The target is the bacterial sarcosine oxidase gamma subunit.

Target sequence: MTVDLREIALPRQVDLRVDPIAPAATRIGELLGTPLPVVPNTGSEAVLWLGPDEWLVFGASEDQLRTALGDTPGSVVDVSANRVVYELSGPDARDVLEQGCAIDLHPRAFGPGRCAQTMLARANVILHQVDAAPTYRLLVRPSFAGYLTSWLRDAMSAAG

Starting nanobody, numbered sequentially along the chain: QVQLVESGGGSVQPGESLRLSCQASGRSFKRLAFAWYRQAPGKQRELVARIRVVGLSKYGDSAWGRFTISRDNTRNTVYLQMTSLNVEDTAVYYCNGKFFPGGRRGEEYEYWGRGTQVTVSS

Structure prediction before any mutation:
Amino acid sequence: MTVDLREIALPRQVDLRVDPIAPAATRIGELLGTPLPVVPNTGSEAVLWLGPDEWLVFGASEDQLRTALGDTPGSVVDVSANRVVYELSGPDARDVLEQGCAIDLHPRAFGPGRCAQTMLARANVILHQVDAAPTYRLLVRPSFAGYLTSWLRDAMSAAG
Amino acid sequence: QVQLVESGGGSVQPGESLRLSCQASGRSFKRLAFAWYRQAPGKQRELVARIRVVGLSKYGDSAWGRFTISRDNTRNTVYLQMTSLNVEDTAVYYCNGKFFPGGRRGEEYEYWGRGTQVTVSS
């Protein structure tokens, strides 16, 4: 086997909006262990860029983020129910995704630390490449999780 | 300056459990991410588990499903609960603490403990 698929249980997912140059953004970065990314379509296992003032945050609670936000304008919304997370890893993982991913996954176009809101087969996903092994995370609405995992397992058999 | 002191190592038989502890000194515990690494004789040091400030955890392949990392901010302690131990888990286990700045101008700091030996033998 040269590719592995597993579900990742993340504690929380929170949609965060804040001005990235405000002091609150630095307090939030310290809470998360990384600065909020400002380069489009980049991220880490703790936070993904979704827009110029919007991020998807993992692990931190609404209360922790609201405390760090303080009086700074912004929003903190728990979206943990919106997506389940799968991790696809191994030497053949990119070949599996390329069977149905709407964007170019060649390493020159999509590498570690990149994320994108895109399609995989018929499912809308947030795709995040975690490392160069490669390891990918796929965030998908629960209603599409069964479809996506079936599609992925079929694609893994073809790659194998 | 932070000092990290590991404890809880020892000798056990295959299938048994151990809990390692890492006590951190200083005021910065709540602001640190922590990790456990291990190094077996003749092998490179490898990540076992890590936990961020907000409790987000990640596990190395050899630890997944068997080990659990946790942190107790009131006791300034990080734990590694190890279950279903086998002889391949024999190694020195090191506690690692790291500060990640929240802005682009901050400095990272990294701290290592001296390690605790875990030996699994029949």
């Amino acid at each position: 086997m040269t590719v592995d698929l597993r579900e990742i249980a993340l504690p929380r997912q929170v949609d965060l909006r804040v001005d990235p140059i405000a002091p609150a953004a630095t307090r939030i970065g310290e809470l998360l262990g990384t600065p909020l990314p400002v380069v489009p379509n980049t991220g880490s296992e703790a936070v993904l860029w979704l827009g110029p003032d919007e991020w998807l945050v993992f692990g931190a609670s609404e209360d922790q983020l609201r405390t760090a936000l303080g009086d700074t304008p912004g929003s903190v919304v728990d979206v943990s129910a919106n997506r389940v997370v799968y991790e696809l890893s191994g030497p053949d993982a990119r070949d599996v995704l390329e069977q149905g991913c709407a964007i170019d996954l060649h390493p020159r176009a999509f590498g570690p630390g990149r994320c994108a809101q895109t399609m995989l087969a018929r499912a809308n996903v947030i795709l995040h490449q975690v490392d160069a092994a490669p390891t990918y995370r796929l965030l998908v609405r629960p209603s599409f999780a069964g479809y996506l995992t079936s599609w992925l397992r079929d694609a893994m058999s073809a790659a194998g | 300056q932070v000092q990290l002191v590991e404890s809880g190592g020892g000798s056990v038989q295959p299938g048994e459990s151990l809990r390692l502890s890492c006590q951190a000194s200083g005021r910065s515990f709540k602001r640190l991410a922590f990790a456990w690494y291990r190094q077996a004789p003749g092998k490179q040091r490898e990540l076992v588990a890590r936990i961020r400030v907000v409790g987000l955890s990640k596990y190395g392949d050899s630890a997944w499903g068997r080990f659990t990392i946790s942190r107790d901010n009131t006791r300034n302690t990080v734990y590694l609960q190890m279950t279903s131990l086998n002889v391949e888990d024999t190694a020195v286990y090191y506690c690692n603490g790291k500060f990640f700045p929240g802005g682009r101008r901050g400095e990272e700091y990294e701290y290592w403990g001296r390690g605790t030996q875990v030996t699994v033998s029949s």

All structures and binding outcomes described here are computed predictions rather than measurements.

## Design 1: R50M, R52T, G102T

The starting nanobody is the first reference. Its CDR2 residues R50 and R52 both form salt bridges with target E45, and R52 also rests against A46. G102, in CDR3, grazes the target around T26, E30 and P35. With R50M, R52T and G102T, the design scores far below the reference and has no reliable binding mode. Removing both positive charges beside E45 is a plausible cause, although the mutations cannot be separated.

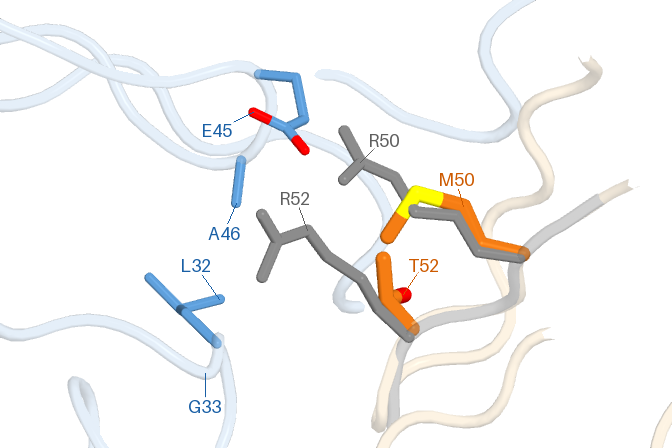
R52T and R50M overlaid on the reference pose near target E45 and A46, with old side chains gray, new ones orange and target residues blue. Dashes in these pictures mark polar contacts in a single prediction; the discussion ignores those that don't recur across predictions.

## Design 2: G103M

Binder G103, in CDR3, makes only glancing contact with target T26 and P35. G103M ranks far lower, and its placement is uncertain. The loop may need glycine's flexibility or lack room for a long side chain.

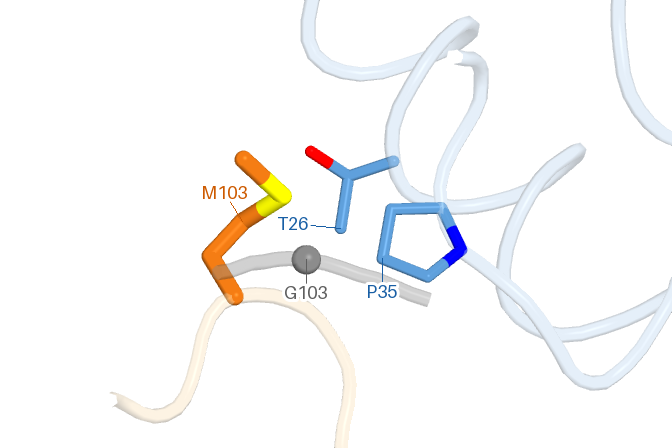
G103M beside target T26 and P35.

## Design 3: R50F, R52K, F100G

R50F and R52K replace the arginines paired with target E45, while F100G removes the CDR3 ring lying on target G33. By the score, this design is far inferior, with no dependable pose. Lysine preserves one positive charge, which apparently cannot compensate for the other changes.

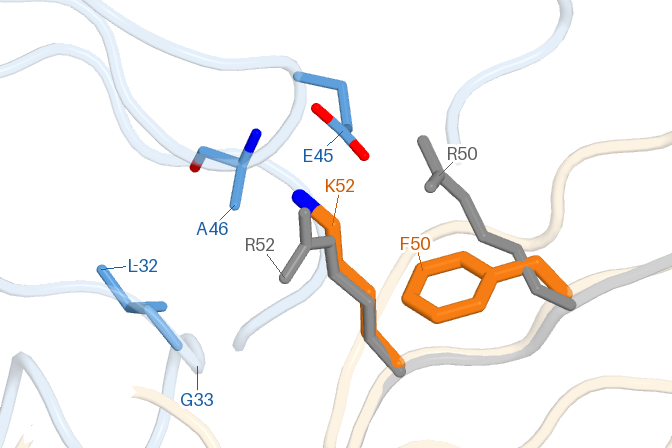
R52K and R50F overlaid on the reference pose near target E45 and A46.

## Design 4: F100Y

F100Y adds a hydroxyl to the binder ring that contacts target G33. The design scores above the reference and replaces it. The pose shifts, and Y100 covers target G29, E30, G33, T34 and P35, at the end of a helix and in the following loop. Binder V53 gains target G33, K58 gains V130, and V54 moves from target L31 to L32, while R31 loses its salt bridge to E30 and R52 leaves A46. Tyrosine probably suits this partly polar surface by combining a flat ring with a polar tip.

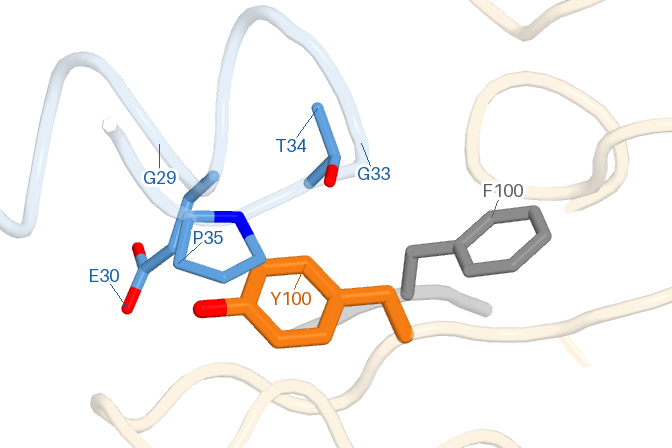
F100Y with target G29, E30, G33, T34 and P35.

## Design 5: A33V

Binder A33, in CDR1, has no persistent contact with the target. A33V ranks far below the reference and yields no credible pose. The contacts offer no explanation, though a branched side chain might disturb the nanobody's own packing.

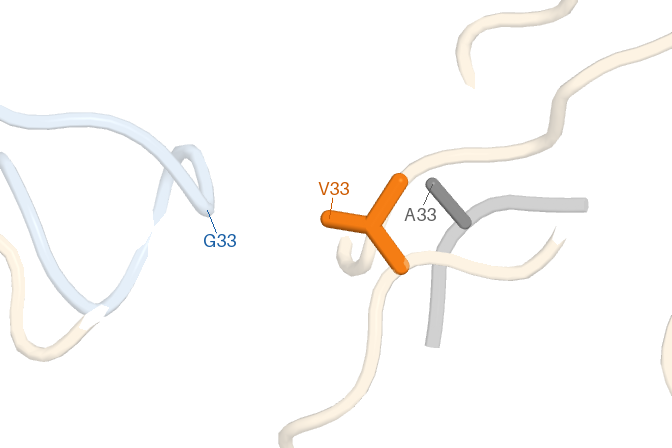
Binder A33V near target G33.

## Design 6: R52Y

R52Y exchanges one of the binder's salt bridges to target E45 for a neutral aromatic ring. The result is far inferior by the score, and no pose is reliably predicted. In this background, the ring seems unable to make up for the lost charge pair.

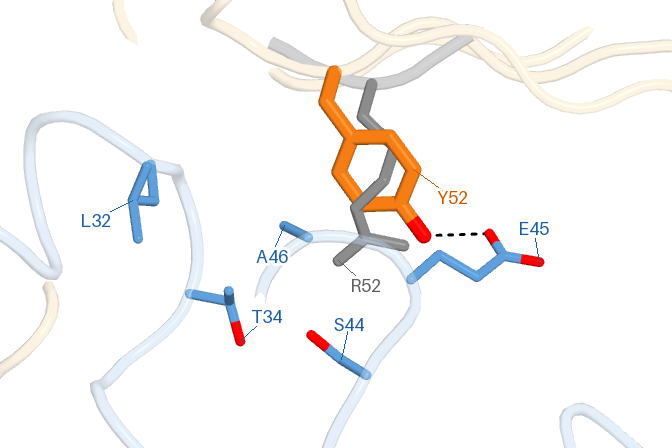
R52Y near target S44, E45 and A46.

## Design 7: V53P

Binder V53, in CDR2, sits against target G33. With V53P, the design ranks lower. Proline keeps that contact, binder R31 recovers its salt bridge to E30, and R52 touches A46 and hydrogen-bonds to the G33 backbone. However, binder K58 loses its contacts with E45 and V130 and its salt bridge to D131. The more constrained loop may favor one side of the site at the other's expense.

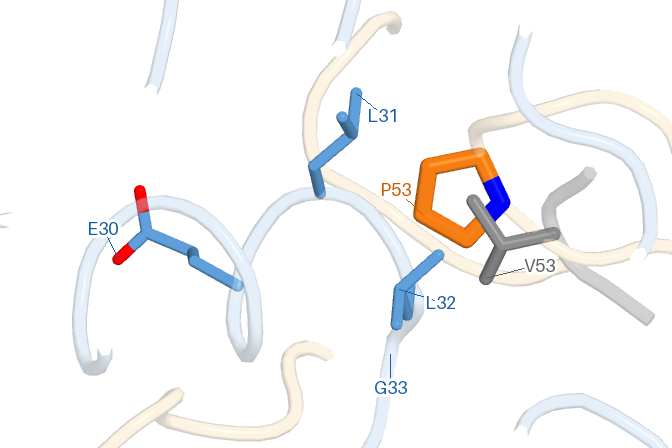
V53P beside target E30, L31, L32 and G33.

## Design 8: R52H

R52H puts a shorter, mostly uncharged side chain in place of the binder arginine paired with target E45. It scores far below the reference, without a well-defined pose. As with tyrosine alone, the lost salt bridge probably goes uncompensated.

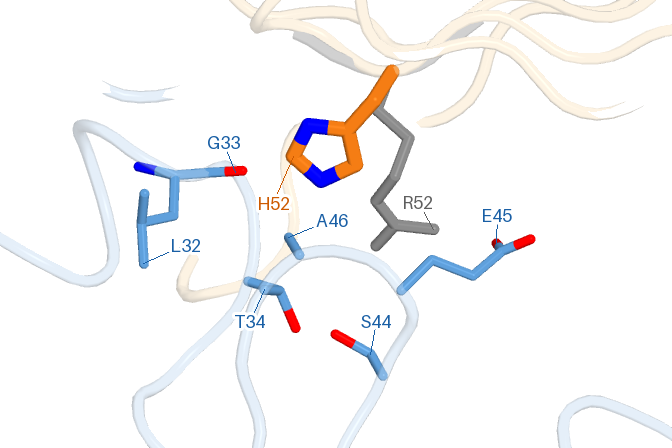
R52H overlaid on the reference pose near target S44, E45 and A46.

## Design 9: G102V

Binder G102 only brushes target E30. G102V ranks far lower and cannot be placed with confidence. So faint a contact explains little, but a β-branched residue may hinder the backbone shape that neighboring glycines allow in CDR3.

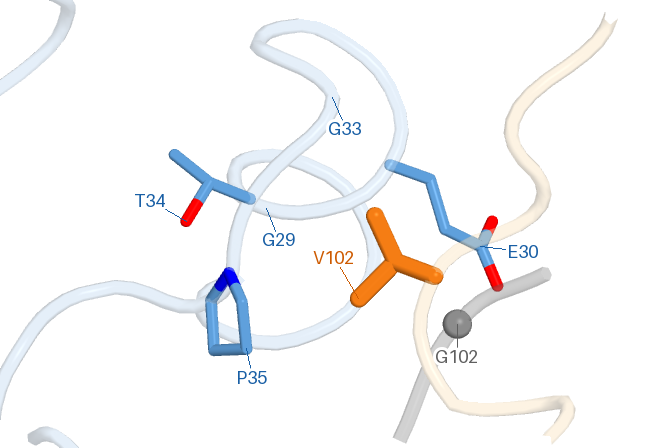
G102V near target G29, E30 and P35.

## Design 10: V54W

Binder V54, in CDR2, nestles against target L32 and G59. By the score, V54W is far inferior, and its binding mode is unresolved. The indole is probably too large for the space valine occupies.

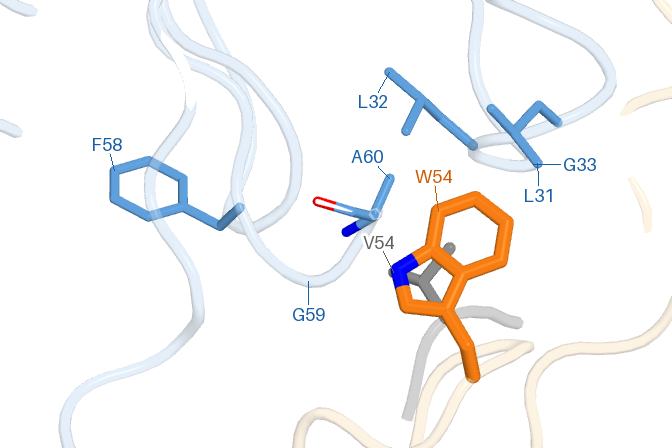
V54W overlaid on the reference pose among target L31, L32, F58, G59 and A60.

## Design 11: R52Y, K58Y, R104E

In the binder, R52 pairs with target E45, K58 touches E45 and V130 and pairs with D131, and R104 grazes P35. Combining R52Y, K58Y and R104E scores far below the reference and gives no trustworthy pose. Removing three positive charges and adding a negative one may be costly against an acidic site, though no single mutation can be blamed.

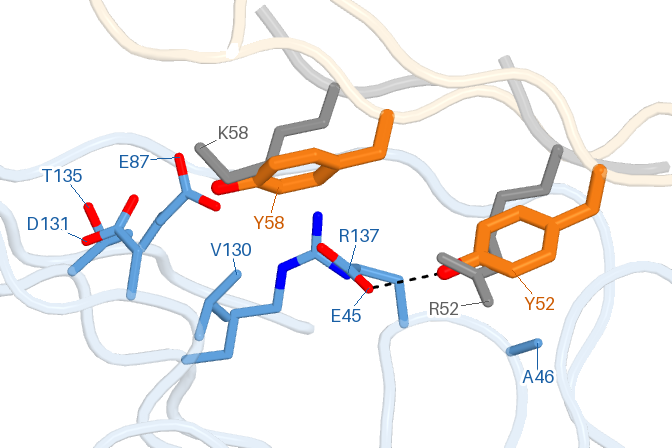
K58Y and R52Y near target E45, V130, D131 and R137.

## Design 12: R50L

R50L replaces the other binder arginine paired with target E45 by a hydrophobic residue. The design ranks far lower, with no reliable placement. This isolated change suggests that the salt bridge from position 50 matters, consistent with designs 1 and 3.

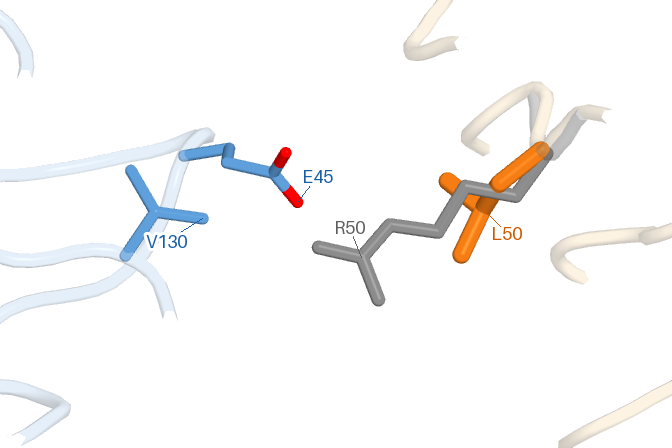
R50L overlaid on the reference pose near target E45 and V130.

## Design 13: R52Y, V53P, K58Y

Three CDR2 mutations are combined: R52Y at the salt bridge to target E45, V53P at the contact with G33, and K58Y beside E45, V130 and D131. The design scores far above the reference, and all three are carried forward. Y52 hydrogen-bonds to E45 and lies against it and A46, while P53 touches target L32 and G33. Y58 gives up the D131 salt bridge but packs against E45, V130 and R137, and binder V54 returns from target L32 to L31.

R52Y and V53P each lowered the ranking alone, so their effects depend on context. Proline may shape the loop so that both tyrosines fit around E45, which remains paired with binder R50. Design 11 had both tyrosines without proline, but it also carried R104E, so this interpretation remains tentative.

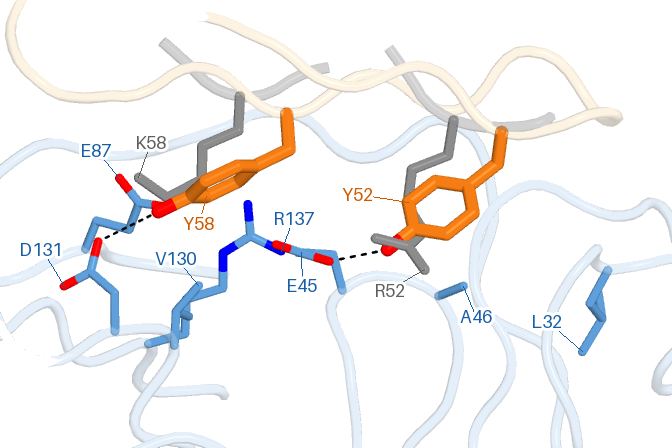
K58Y and R52Y with target E45, A46, V130 and R137.

## Design 14: L32F

Binder L32, in CDR1, makes no lasting contact with the target. L32F is superior by the score and becomes the reference. Phenylalanine also stays clear of the target, but neighboring binder R31 now rests against E30. The benefit is probably indirect, perhaps through better support of the loop.

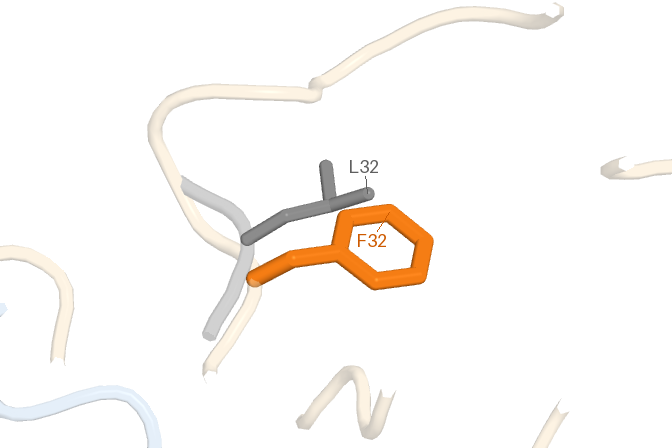
Binder L32F, with no target residue near enough to be drawn.

## Design 15: R31Y, P53F, R104F

Binder R31 contacts target E30, P53 lies on target L32 and G33, and R104 skims I21 and T26. Making all three aromatic through R31Y, P53F and R104F ranks far lower and leaves the pose uncertain. Added bulk, lost positive charge or loss of the proline's constraint could each contribute.

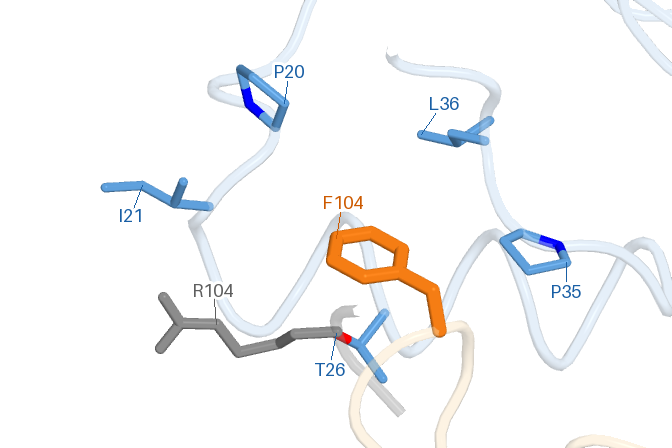
R104F near target I21, T26 and P35.

## Design 16: P101V

Binder P101, in CDR3, lightly touches target E30. P101V scores below the reference. Valine's contact is just as faint, and although the binder's G102 backbone gains a hydrogen bond to E30, its E108 loses contact with P35. Proline may help hold CDR3 in a favorable shape.

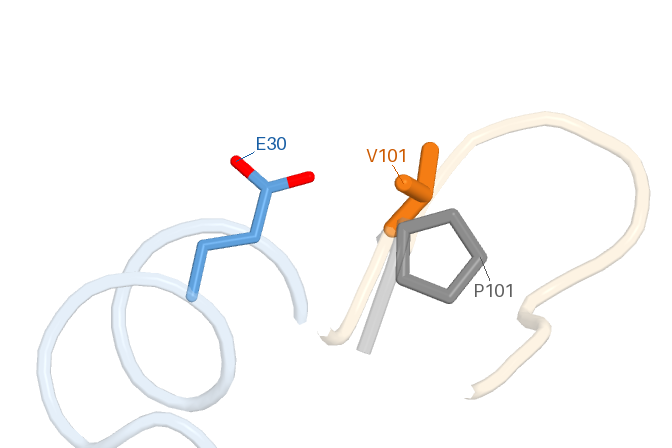
P101V beside target E30.

## Design 17: Y52S, Y100N, G102T

Binder Y52 engages target E45 and A46, Y100 covers G29, E30, T34 and P35, and G102 grazes T26 and E30. With Y52S, Y100N and G102T, the design is far inferior by the score and lacks a convincing pose. Small polar residues probably cannot replace the rings' broad contacts, although the glycine substitution could also be responsible.

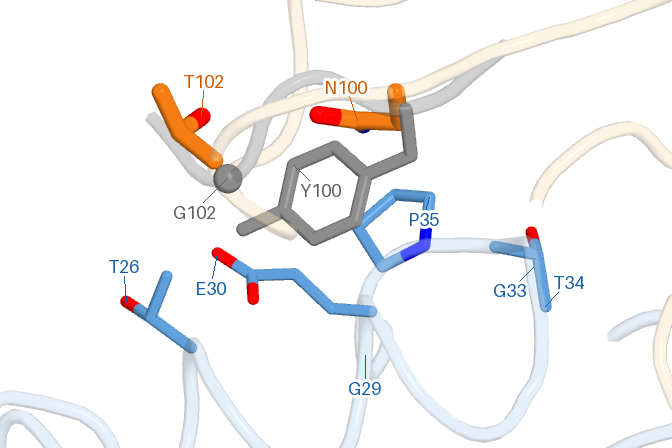
Y100N and G102T overlaid on the reference pose near target G29, E30, T34 and P35.

## The final design and the target's preferences

Design 14 is the best overall. It carries L32F, R52Y, V53P, K58Y and F100Y, ranks far above the starting nanobody, and has a confidently predicted interface.

Final sequence: QVQLVESGGGSVQPGESLRLSCQASGRSFKRFAFAWYRQAPGKQRELVARIYPVGLSYYGDSAWGRFTISRDNTRNTVYLQMTSLNVEDTAVYYCNGKFYPGGRRGEEYEYWGRGTQVTVSS

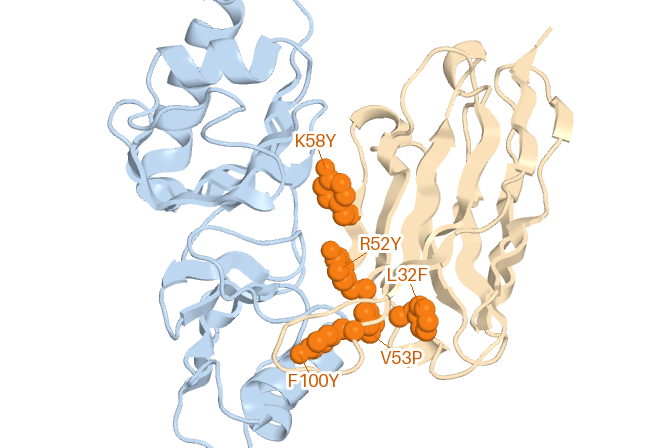
The final complex, with the target pale blue, the binder pale orange and the side chains that differ from the start as orange spheres.

The predictions favor a CDR2 that surrounds target E45, with arginine at binder position 50 for the salt bridge and tyrosines at 52 and 58 introduced together with P53. Compact hydrophobic residues complete this surface: binder V54 meets target L31, G59 and A60, and L56 meets P11, A46, F58 and G59. In CDR3, tyrosine is preferred at 100, over the target's G29 to P35 stretch, while F32 in CDR1 seems to help indirectly. The framework also contributes, though its positions were not varied: binder W64 lies against target R6 and I8, and D61 pairs with R6 and hydrogen-bonds to S89, despite the nearby like charge of D4.

The predictions disfavor removing binder R50, replacing R52 in isolation, or introducing tryptophan at 54 or valine at 33. They also favor retaining P101, G102 and G103, which hardly contact the target but probably set the shape of CDR3.